Shaping a nanobody against a Luteibacter DUF6968 protein

An arginine sits near the end of a short helical stretch in the DUF6968 family protein from Luteibacter, right beside an oppositely charged aspartate. Together with a neighboring helix and a long, glycine-rich loop, this pair forms the site where our nanobody is modelled to dock. Every structure and every verdict on binding here comes from computation rather than experiment.

The target sequence: MDNLMELGRVIASRSFESERGSIELLIGLPRPYDDGTDYFCPFQLRGIGDEKVRSAGGVDALQALILGIDRAAMYLSGTPEVRDGRLTFLGNLGIGFGPPTP

The starting nanobody: QVQLVESGGGLVQAGGSLRLACIASGRTFSSYFMAWFRQAPGKEREFVAAISPSGASAYYGESVKGRFTISRDNAKNTVYLQMNRLKPEDTAVYFCAAVSPYYQFSPNNGASLFWGQGTQVTVSS

Co-folded model of the target and the binder:
Amino acid sequence: MDNLMELGRVIASRSFESERGSIELLIGLPRPYDDGTDYFCPFQLRGIGDEKVRSAGGVDALQALILGIDRAAMYLSGTPEVRDGRLTFLGNLGIGFGPPTP
Amino acid sequence: QVQLVESGGGLVQAGGSLRLACIASGRTFSSYFMAWFRQAPGKEREFVAAISPSGASAYYGESVKGRFTISRDNAKNTVYLQMNRLKPEDTAVYFCAAVSPYYQFSPNNGASLFWGQGTQVTVSS
């Protein structure tokens, strides 16, 4: 089943390494929903999982961006690659970004 | 916040065994890398062992490889350190530590760790 949501213009990325090869997070430009009231921030992980484009919403582009980055971190940290200790960034375990830990 | 409480320390003769436990509070224990460090008097804190959130991967300092085993039970929010063939040089305060996956962790990087208060292990000759 193809993912129909488009990533759009990529504004930021980060590459990770795993035993299976490179994994890449791509953050897309926040865009308004069709009804023009709120924004969404698309993101995609390539080389891991189903590679579907996902998003988070916000009341404006800044909030959508912040929440999109946080949702990407939460999604990535829940993958077997991270949970099993098989994913690295700059040679270290852990992904190096995400919402503040409680 | 994550709070960590160590137990199981004590006095043991060289060649003996001891099992440390660390109980974590908080709903996110299973998401954290867990580790043990130790500090002998007058020395820098030394990495002992670490374990991935799922428990699938374990990492050991060279001085304990083959003698110590780290494990975790996510249902009980507990990480363990089984210490076998203990030597007097293993005498130290042992600290449990946790790092969320949002941070980076390596044996040479102690930043962004939550620490327990430690438990004393003394190995007599």

Residues are numbered sequentially along each chain, not by an antibody scheme. Of the nanobody's three binding loops, CDR2 lies against target Arg83 and Asp84, CDR3 follows the glycine-rich loop, and CDR1 touches both regions. Every replacement is in the nanobody, and each step is compared with the current lead, the best design up to that point.

Step 1 combines p.Ser52Glu and p.Ser54Asp in CDR2. Ser52 hydrogen-bonds to the backbone of target Asp84, while Ser54 bonds to both Arg83 and Asp84. If these replacements are applied, predicted binding falls sharply. No reliable complex emerges, plausibly because two new acids sit beside the target's aspartate.

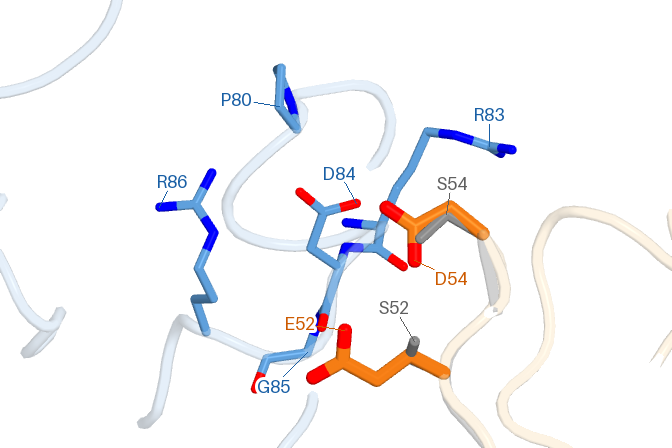
Replacements p.Ser52Glu and p.Ser54Asp are overlaid on the earlier pose near target Arg83 and Asp84, with old side chains gray, new ones orange and target residues blue. Only one of the repeated predictions is pictured each time, with dashes for its possible hydrogen bonds; the text counts only contacts that most of the models share.

Step 2 tries p.Pro53Asp, at a CDR2 proline resting on target Arg83. The replacement severely compromises predicted affinity, and the binding pose becomes uncertain. An acid might seem a natural partner for arginine, but target Asp84 is also close and may repel it.

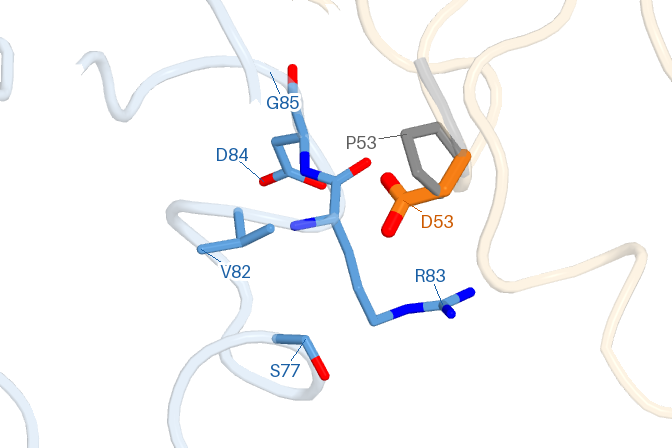
Replacement p.Pro53Asp is overlaid on the earlier pose near target Val82, Arg83 and Asp84.

Step 3 changes the same proline against target Arg83 with p.Pro53Ile. Applied to the starting design, it favors binding in the model and becomes the current lead. Ile53 keeps the packing and adds a backbone hydrogen bond with Arg83, although binder Phe33 loses touch with target Gly85. Isoleucine stays nonpolar while supplying the backbone NH that proline lacks, which may explain the gain.

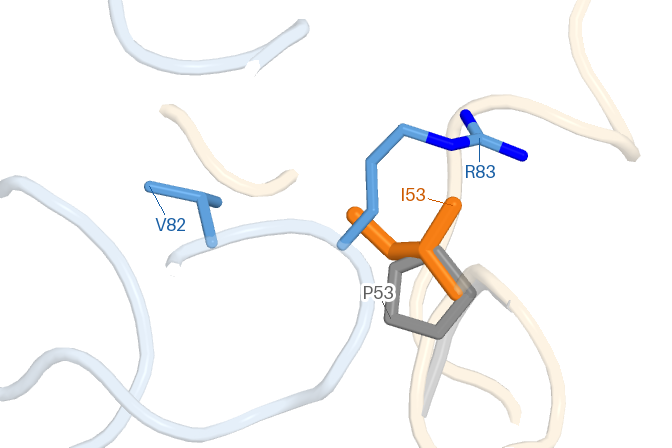
Replacement p.Pro53Ile is shown with target Val82 and Arg83.

Step 4 pairs p.Phe33Gly in CDR1 with p.Phe114Val in CDR3. Phe33 leans on target Leu93, and Phe114 grazes target Pro102. If both are applied, binding is expected to drop steeply. No convincing pose remains. Uncovering the hydrophobic leucine is a likely cost, though the two effects cannot be separated.

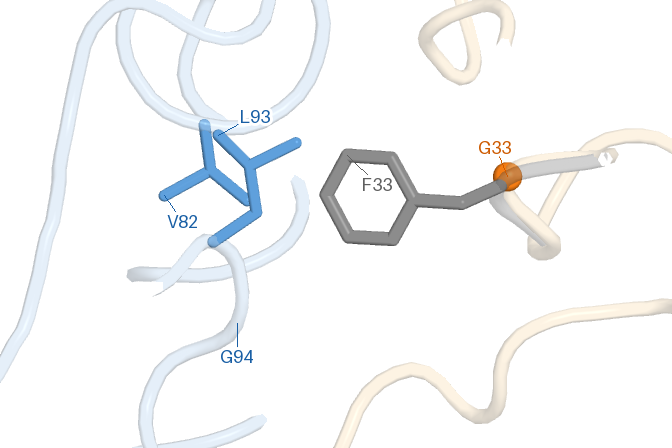
Replacement p.Phe33Gly is overlaid on the earlier pose near target Val82, Leu93 and Gly94.

Step 5 brings p.Ser54Arg and p.Tyr102Gly. Ser54 bonds to target Arg83 and Asp84, while Tyr102 in CDR3 nestles between the target's helix (Ala73, Met74, Ser77) and loop (Ile95, Phe97, Gly98, Pro99). The pair greatly weakens predicted affinity, leaving no dependable pose. It may both crowd CDR2 and empty the space the tyrosine fills.

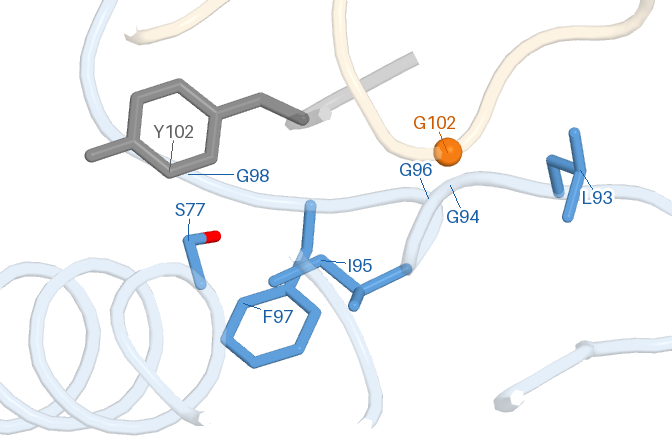
Replacement p.Tyr102Gly is overlaid on the earlier pose near target Ser77, Ile95 and Phe97.

Step 6 makes p.Ser106Asn, where CDR3 brushes target Asn92. Applied to the current lead, it is about neutral for predicted binding and is not kept. The asparagine makes the same faint contact, and binder Phe33 picks up target Gly94 without evident benefit.

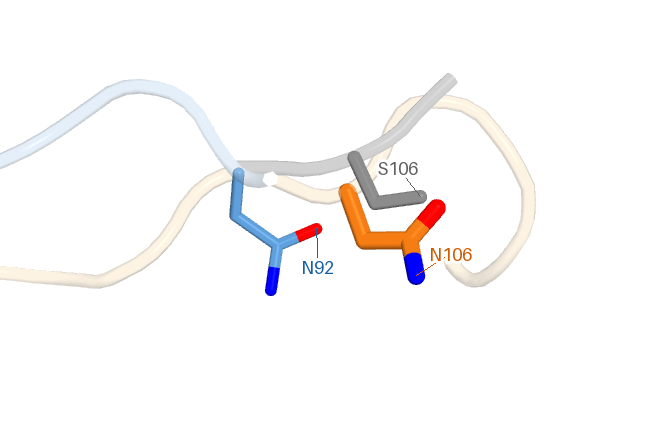
Replacement p.Ser106Asn is shown with target Asn92.

Step 7 combines p.Tyr59Phe and p.Tyr102Asp. Tyr59 in CDR2 bonds to the backbone of target Gly85 and rests on Leu93, while Tyr102 bridges the target's helix and loop. If both are applied, predicted binding plunges. The model cannot place the nanobody with confidence, perhaps because one position loses a bonding hydroxyl and the other puts a charge into largely nonpolar surroundings.

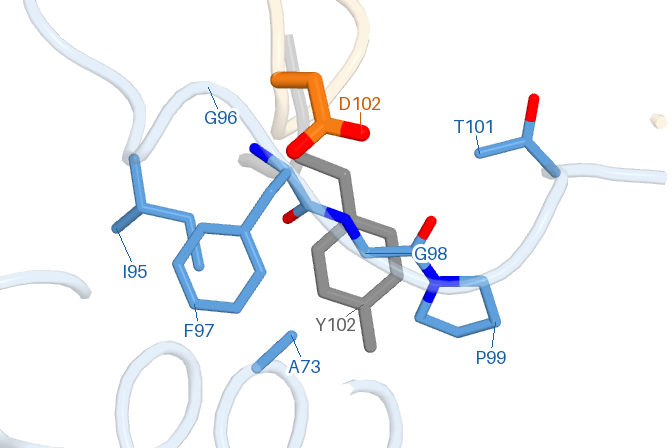
Replacement p.Tyr102Asp is overlaid on the earlier pose near target Ala73, Ile95 and Phe97.

Step 8 tries p.Ser57Tyr, at a CDR2 serine bonded to the backbone of target Asp84, with p.Tyr102Val at the bridging tyrosine. These replacements badly compromise computed affinity. Tyr57 trades the hydrogen bond for packing against target Asp84 and Arg86, and binder Ser54 loosens its hold on Arg83. Val102 keeps its backbone bonds but no longer reaches the target's helix, so either change could be responsible.

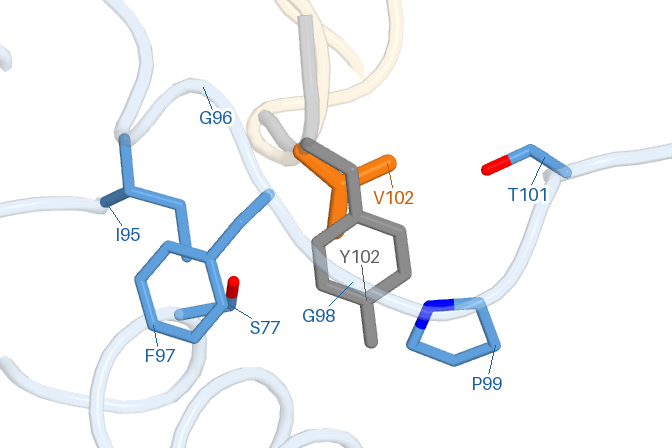
Replacement p.Tyr102Val is shown with target Ser77, Phe97 and Gly98.

Step 9 joins p.Pro101Met and p.Tyr102Thr. Next to the bridging tyrosine, Pro101 touches target Ser77 and shares a backbone bond with Ile95. Applied to the current lead, the pair strongly disfavors modelled binding. No trustworthy pose results, possibly because CDR3 loses both proline's stiffness and tyrosine's reach.

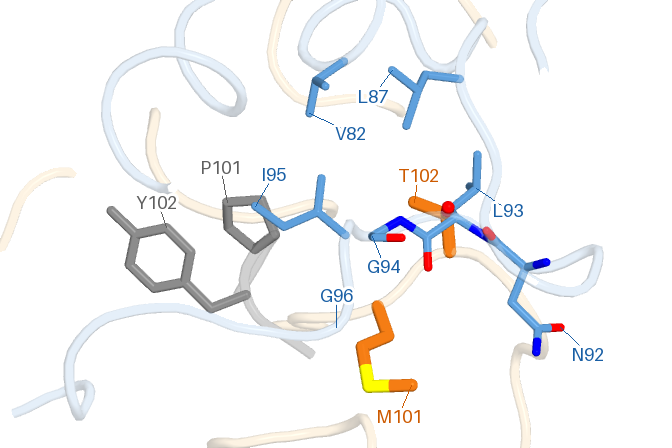
Replacements p.Pro101Met and p.Tyr102Thr are overlaid on the earlier pose near target Leu93, Ile95 and Gly96.

Step 10 makes p.Tyr32Lys in CDR1 and p.Ser100Asn in CDR3, at residues that only skim target Thr101. If they are applied, binding is predicted to go far down. Lys32 finds no lasting partner, Asn100 still skims Thr101, and binder Tyr102 slips off target Ile95. These marginal positions may help shape the binding loops.

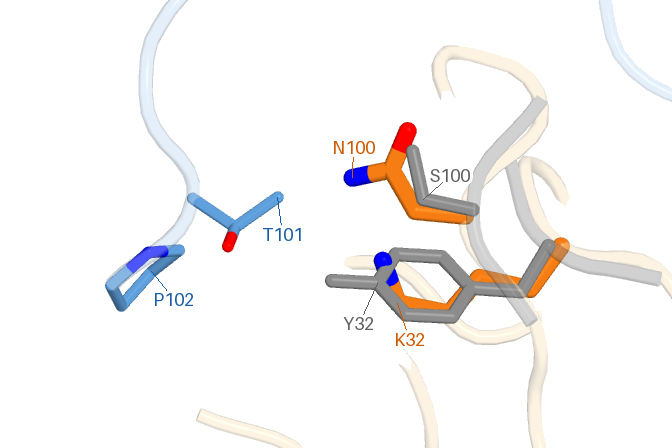
Replacements p.Tyr32Lys and p.Ser100Asn are shown with target Thr101 and Pro102.

Step 11 pairs p.Ser52Asn with p.Tyr59Arg, changing residues bonded to the target backbone at Asp84 and Gly85, respectively. The replacements cut expected affinity heavily, and the docking becomes unclear. Asparagine may be too bulky, or arginine a poor substitute for the ring against target Leu93.

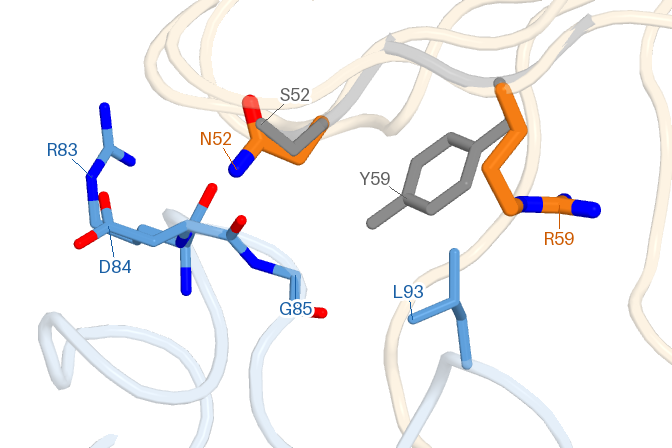
Replacements p.Ser52Asn and p.Tyr59Arg are overlaid on the earlier pose near target Asp84, Gly85 and Leu93.

Step 12 combines p.Phe33Tyr and p.Gln104Val. Phe33 rests on target Leu93, while Gln104 in CDR3 lies against target Phe89 and Asn92 and bonds to the backbone of Leu93 and Gly94. In the current lead, the pair strongly disfavors predicted binding. Tyr33 retains its contact, but Val104 keeps only Asn92, and binder Tyr102 loses its backbone bond with target Gly96. The missing glutamine amide is a plausible cause, though it is not tested alone.

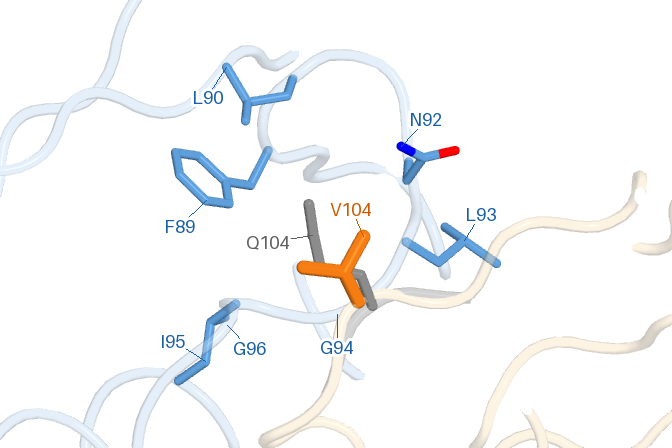
Replacement p.Gln104Val is shown with target Phe89, Asn92, Leu93 and Gly94.

Step 13 brings p.Tyr103Gly and p.Ser106Asn in CDR3. Tyr103 lightly contacts target Leu93 through Gly96 and Thr101, and Ser106 brushes target Asn92. If both are applied, predicted binding goes up, and they carry forward. Gly103 forms backbone bonds with target Ile95 and Gly96, and Asn106 hydrogen-bonds to Asn92. Since the asparagine alone is neutral in step 6, the glycine appears necessary, probably letting the two backbones draw together.

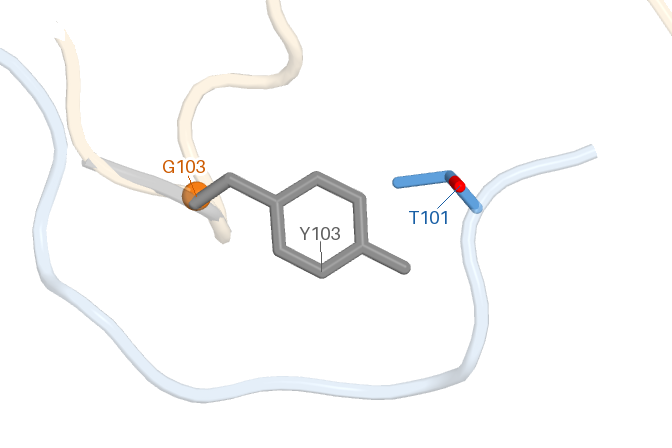
Replacement p.Tyr103Gly is shown with target Thr101.

Step 14 tries p.Tyr32Ile, at a tyrosine that now rests on target Pro102. The replacement sharply reduces modelled affinity. Ile32 merely grazes target Val82. Binder Gln104 gains a bond to target Phe89, but binder Pro101 loses target Ser77 and Ile95, and binder Ser54 stops packing against Arg83. As in step 10, the ring may be supporting neighboring loops.

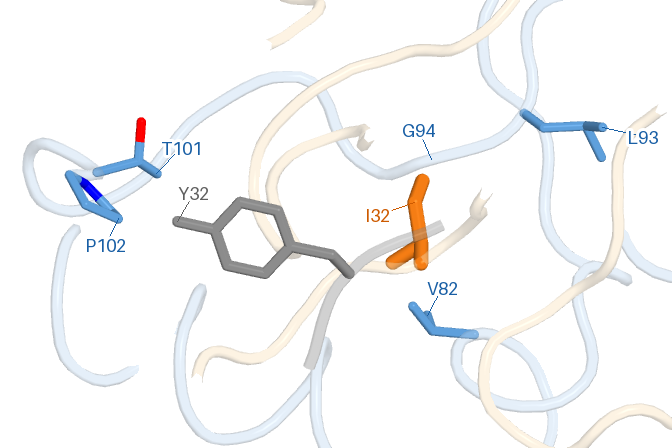
Replacement p.Tyr32Ile is shown with target Val82, Thr101 and Pro102.

Step 15 makes p.Tyr102Gly alone, at the ring between the target's helix and loop. Applied to the current lead, it heavily disfavors computed binding. Backbone bonds to target Gly96 and Phe97 survive, but the packing vanishes, along with binder Gly103's backbone bonds. This isolates the tyrosine's contribution and suggests that it also holds its neighbor in place.

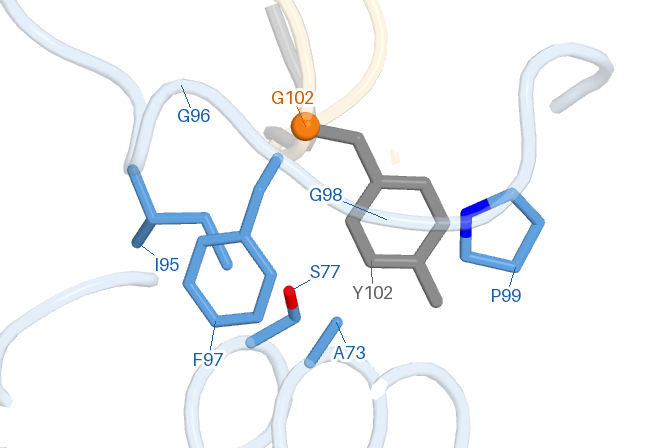
Replacement p.Tyr102Gly is shown with target Ala73, Ser77, Phe97 and Pro99.

Step 16 is p.Ile53Arg, at the isoleucine lying on target Arg83. If it is applied, expected binding falls a long way. Arg53 keeps the Arg83 contacts and adds hydrogen bonds to target Ser77, and CDR3 gains bonds too. However, binder Ser30 and Ser54 lose contacts with Arg83, and binder Pro101 stops packing on Ser77. The extra bonds apparently cannot pay for a bulky positive group beside another arginine.

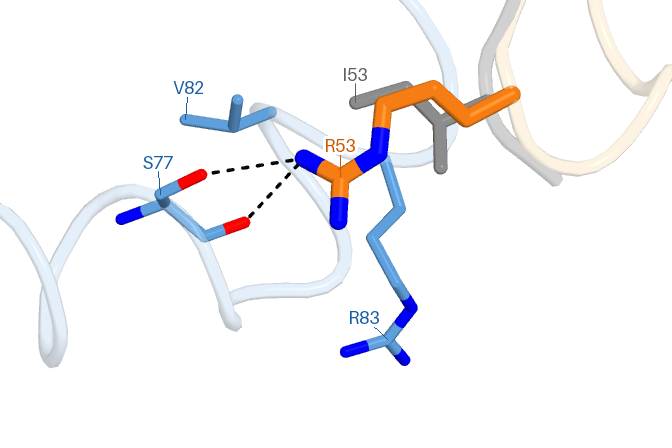
Replacement p.Ile53Arg is shown with target Ser77, Val82 and Arg83.

Step 17 pairs p.Ser31Asn in CDR1 with p.Leu113Phe in CDR3, at residues in glancing contact with target Arg83 and Thr101, respectively. The replacements boost predicted affinity, and both join the current lead. Asn31 hydrogen-bonds to Arg83, while Phe113 has no stable target contact. Binder Phe33 gains target Gly94, and binder Gln104 leaves Asn92. The new bond is an appealing explanation, but an indirect effect of Phe113 remains possible.

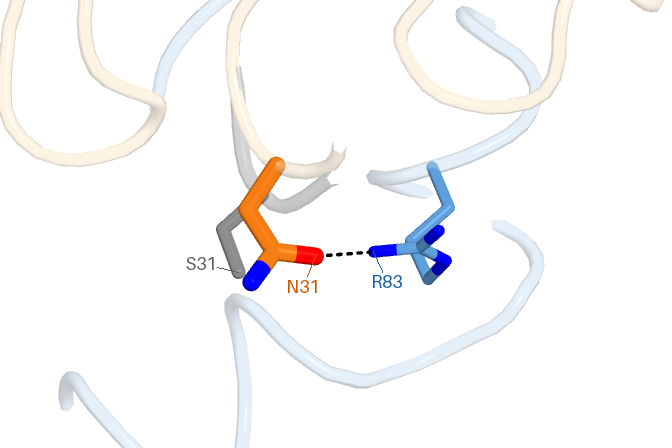
Replacement p.Ser31Asn is shown with target Arg83.

Step 18 combines p.Ser52Arg and p.Asn106Asp. Ser52 sits against target Asp84, and Asn106 now only brushes target Asn92. Applied to the current lead, the pair strongly disfavors predicted binding, with no credible pose. Arginine could in principle pair with Asp84, but every larger residue tried at binder position 52 fares badly, always alongside another change, so space may be tight.

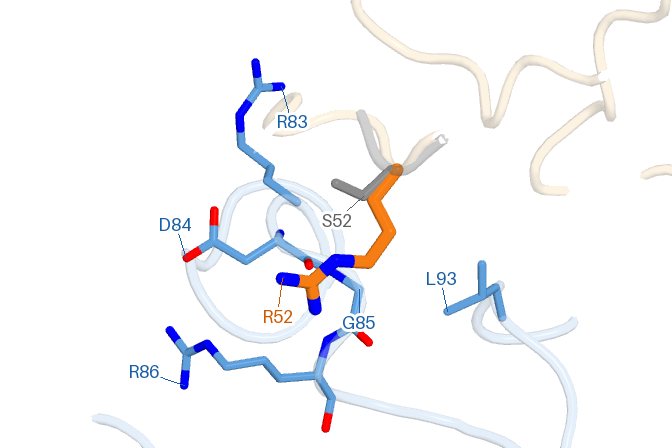
Replacement p.Ser52Arg is overlaid on the earlier pose near target Arg83, Asp84 and Arg86.

The best design overall comes from step 17 and is predicted to bind far better than the start. It carries p.Ser31Asn, p.Pro53Ile, p.Tyr103Gly, p.Ser106Asn and p.Leu113Phe.

Its sequence: QVQLVESGGGLVQAGGSLRLACIASGRTFSNYFMAWFRQAPGKEREFVAAISISGASAYYGESVKGRFTISRDNAKNTVYLQMNRLKPEDTAVYFCAAVSPYGQFNPNNGASFFWGQGTQVTVSS

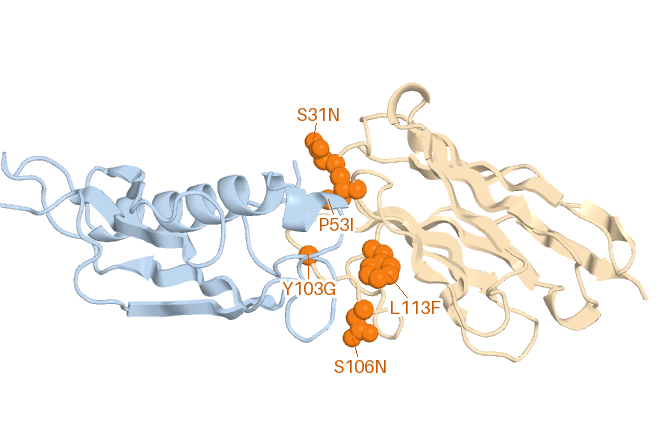
The final complex is shown with the target pale blue, the binder pale orange and the side chains that differ from the start as orange spheres.

The predictions favor a binder whose CDR3 runs backbone to backbone with the target's glycine-rich loop. Its Tyr102 anchors the interface between helix and loop, with Pro101 on one side and a glycine at 103 on the other. The favored designs also keep the bonding amide of Gln104, an aromatic Tyr32, and the rings of Phe33, Tyr59 and Phe105 around target Leu93.

Around target Arg83 and Asp84, the predictions favor neutral binder residues: nonpolar isoleucine at 53, small serines at 52, 54 and 57, and probably asparagine at 31. They argue against shrinking Tyr102, removing the Tyr32 ring, or adding charge of either sign to CDR2, however inviting the target's charged pair looks.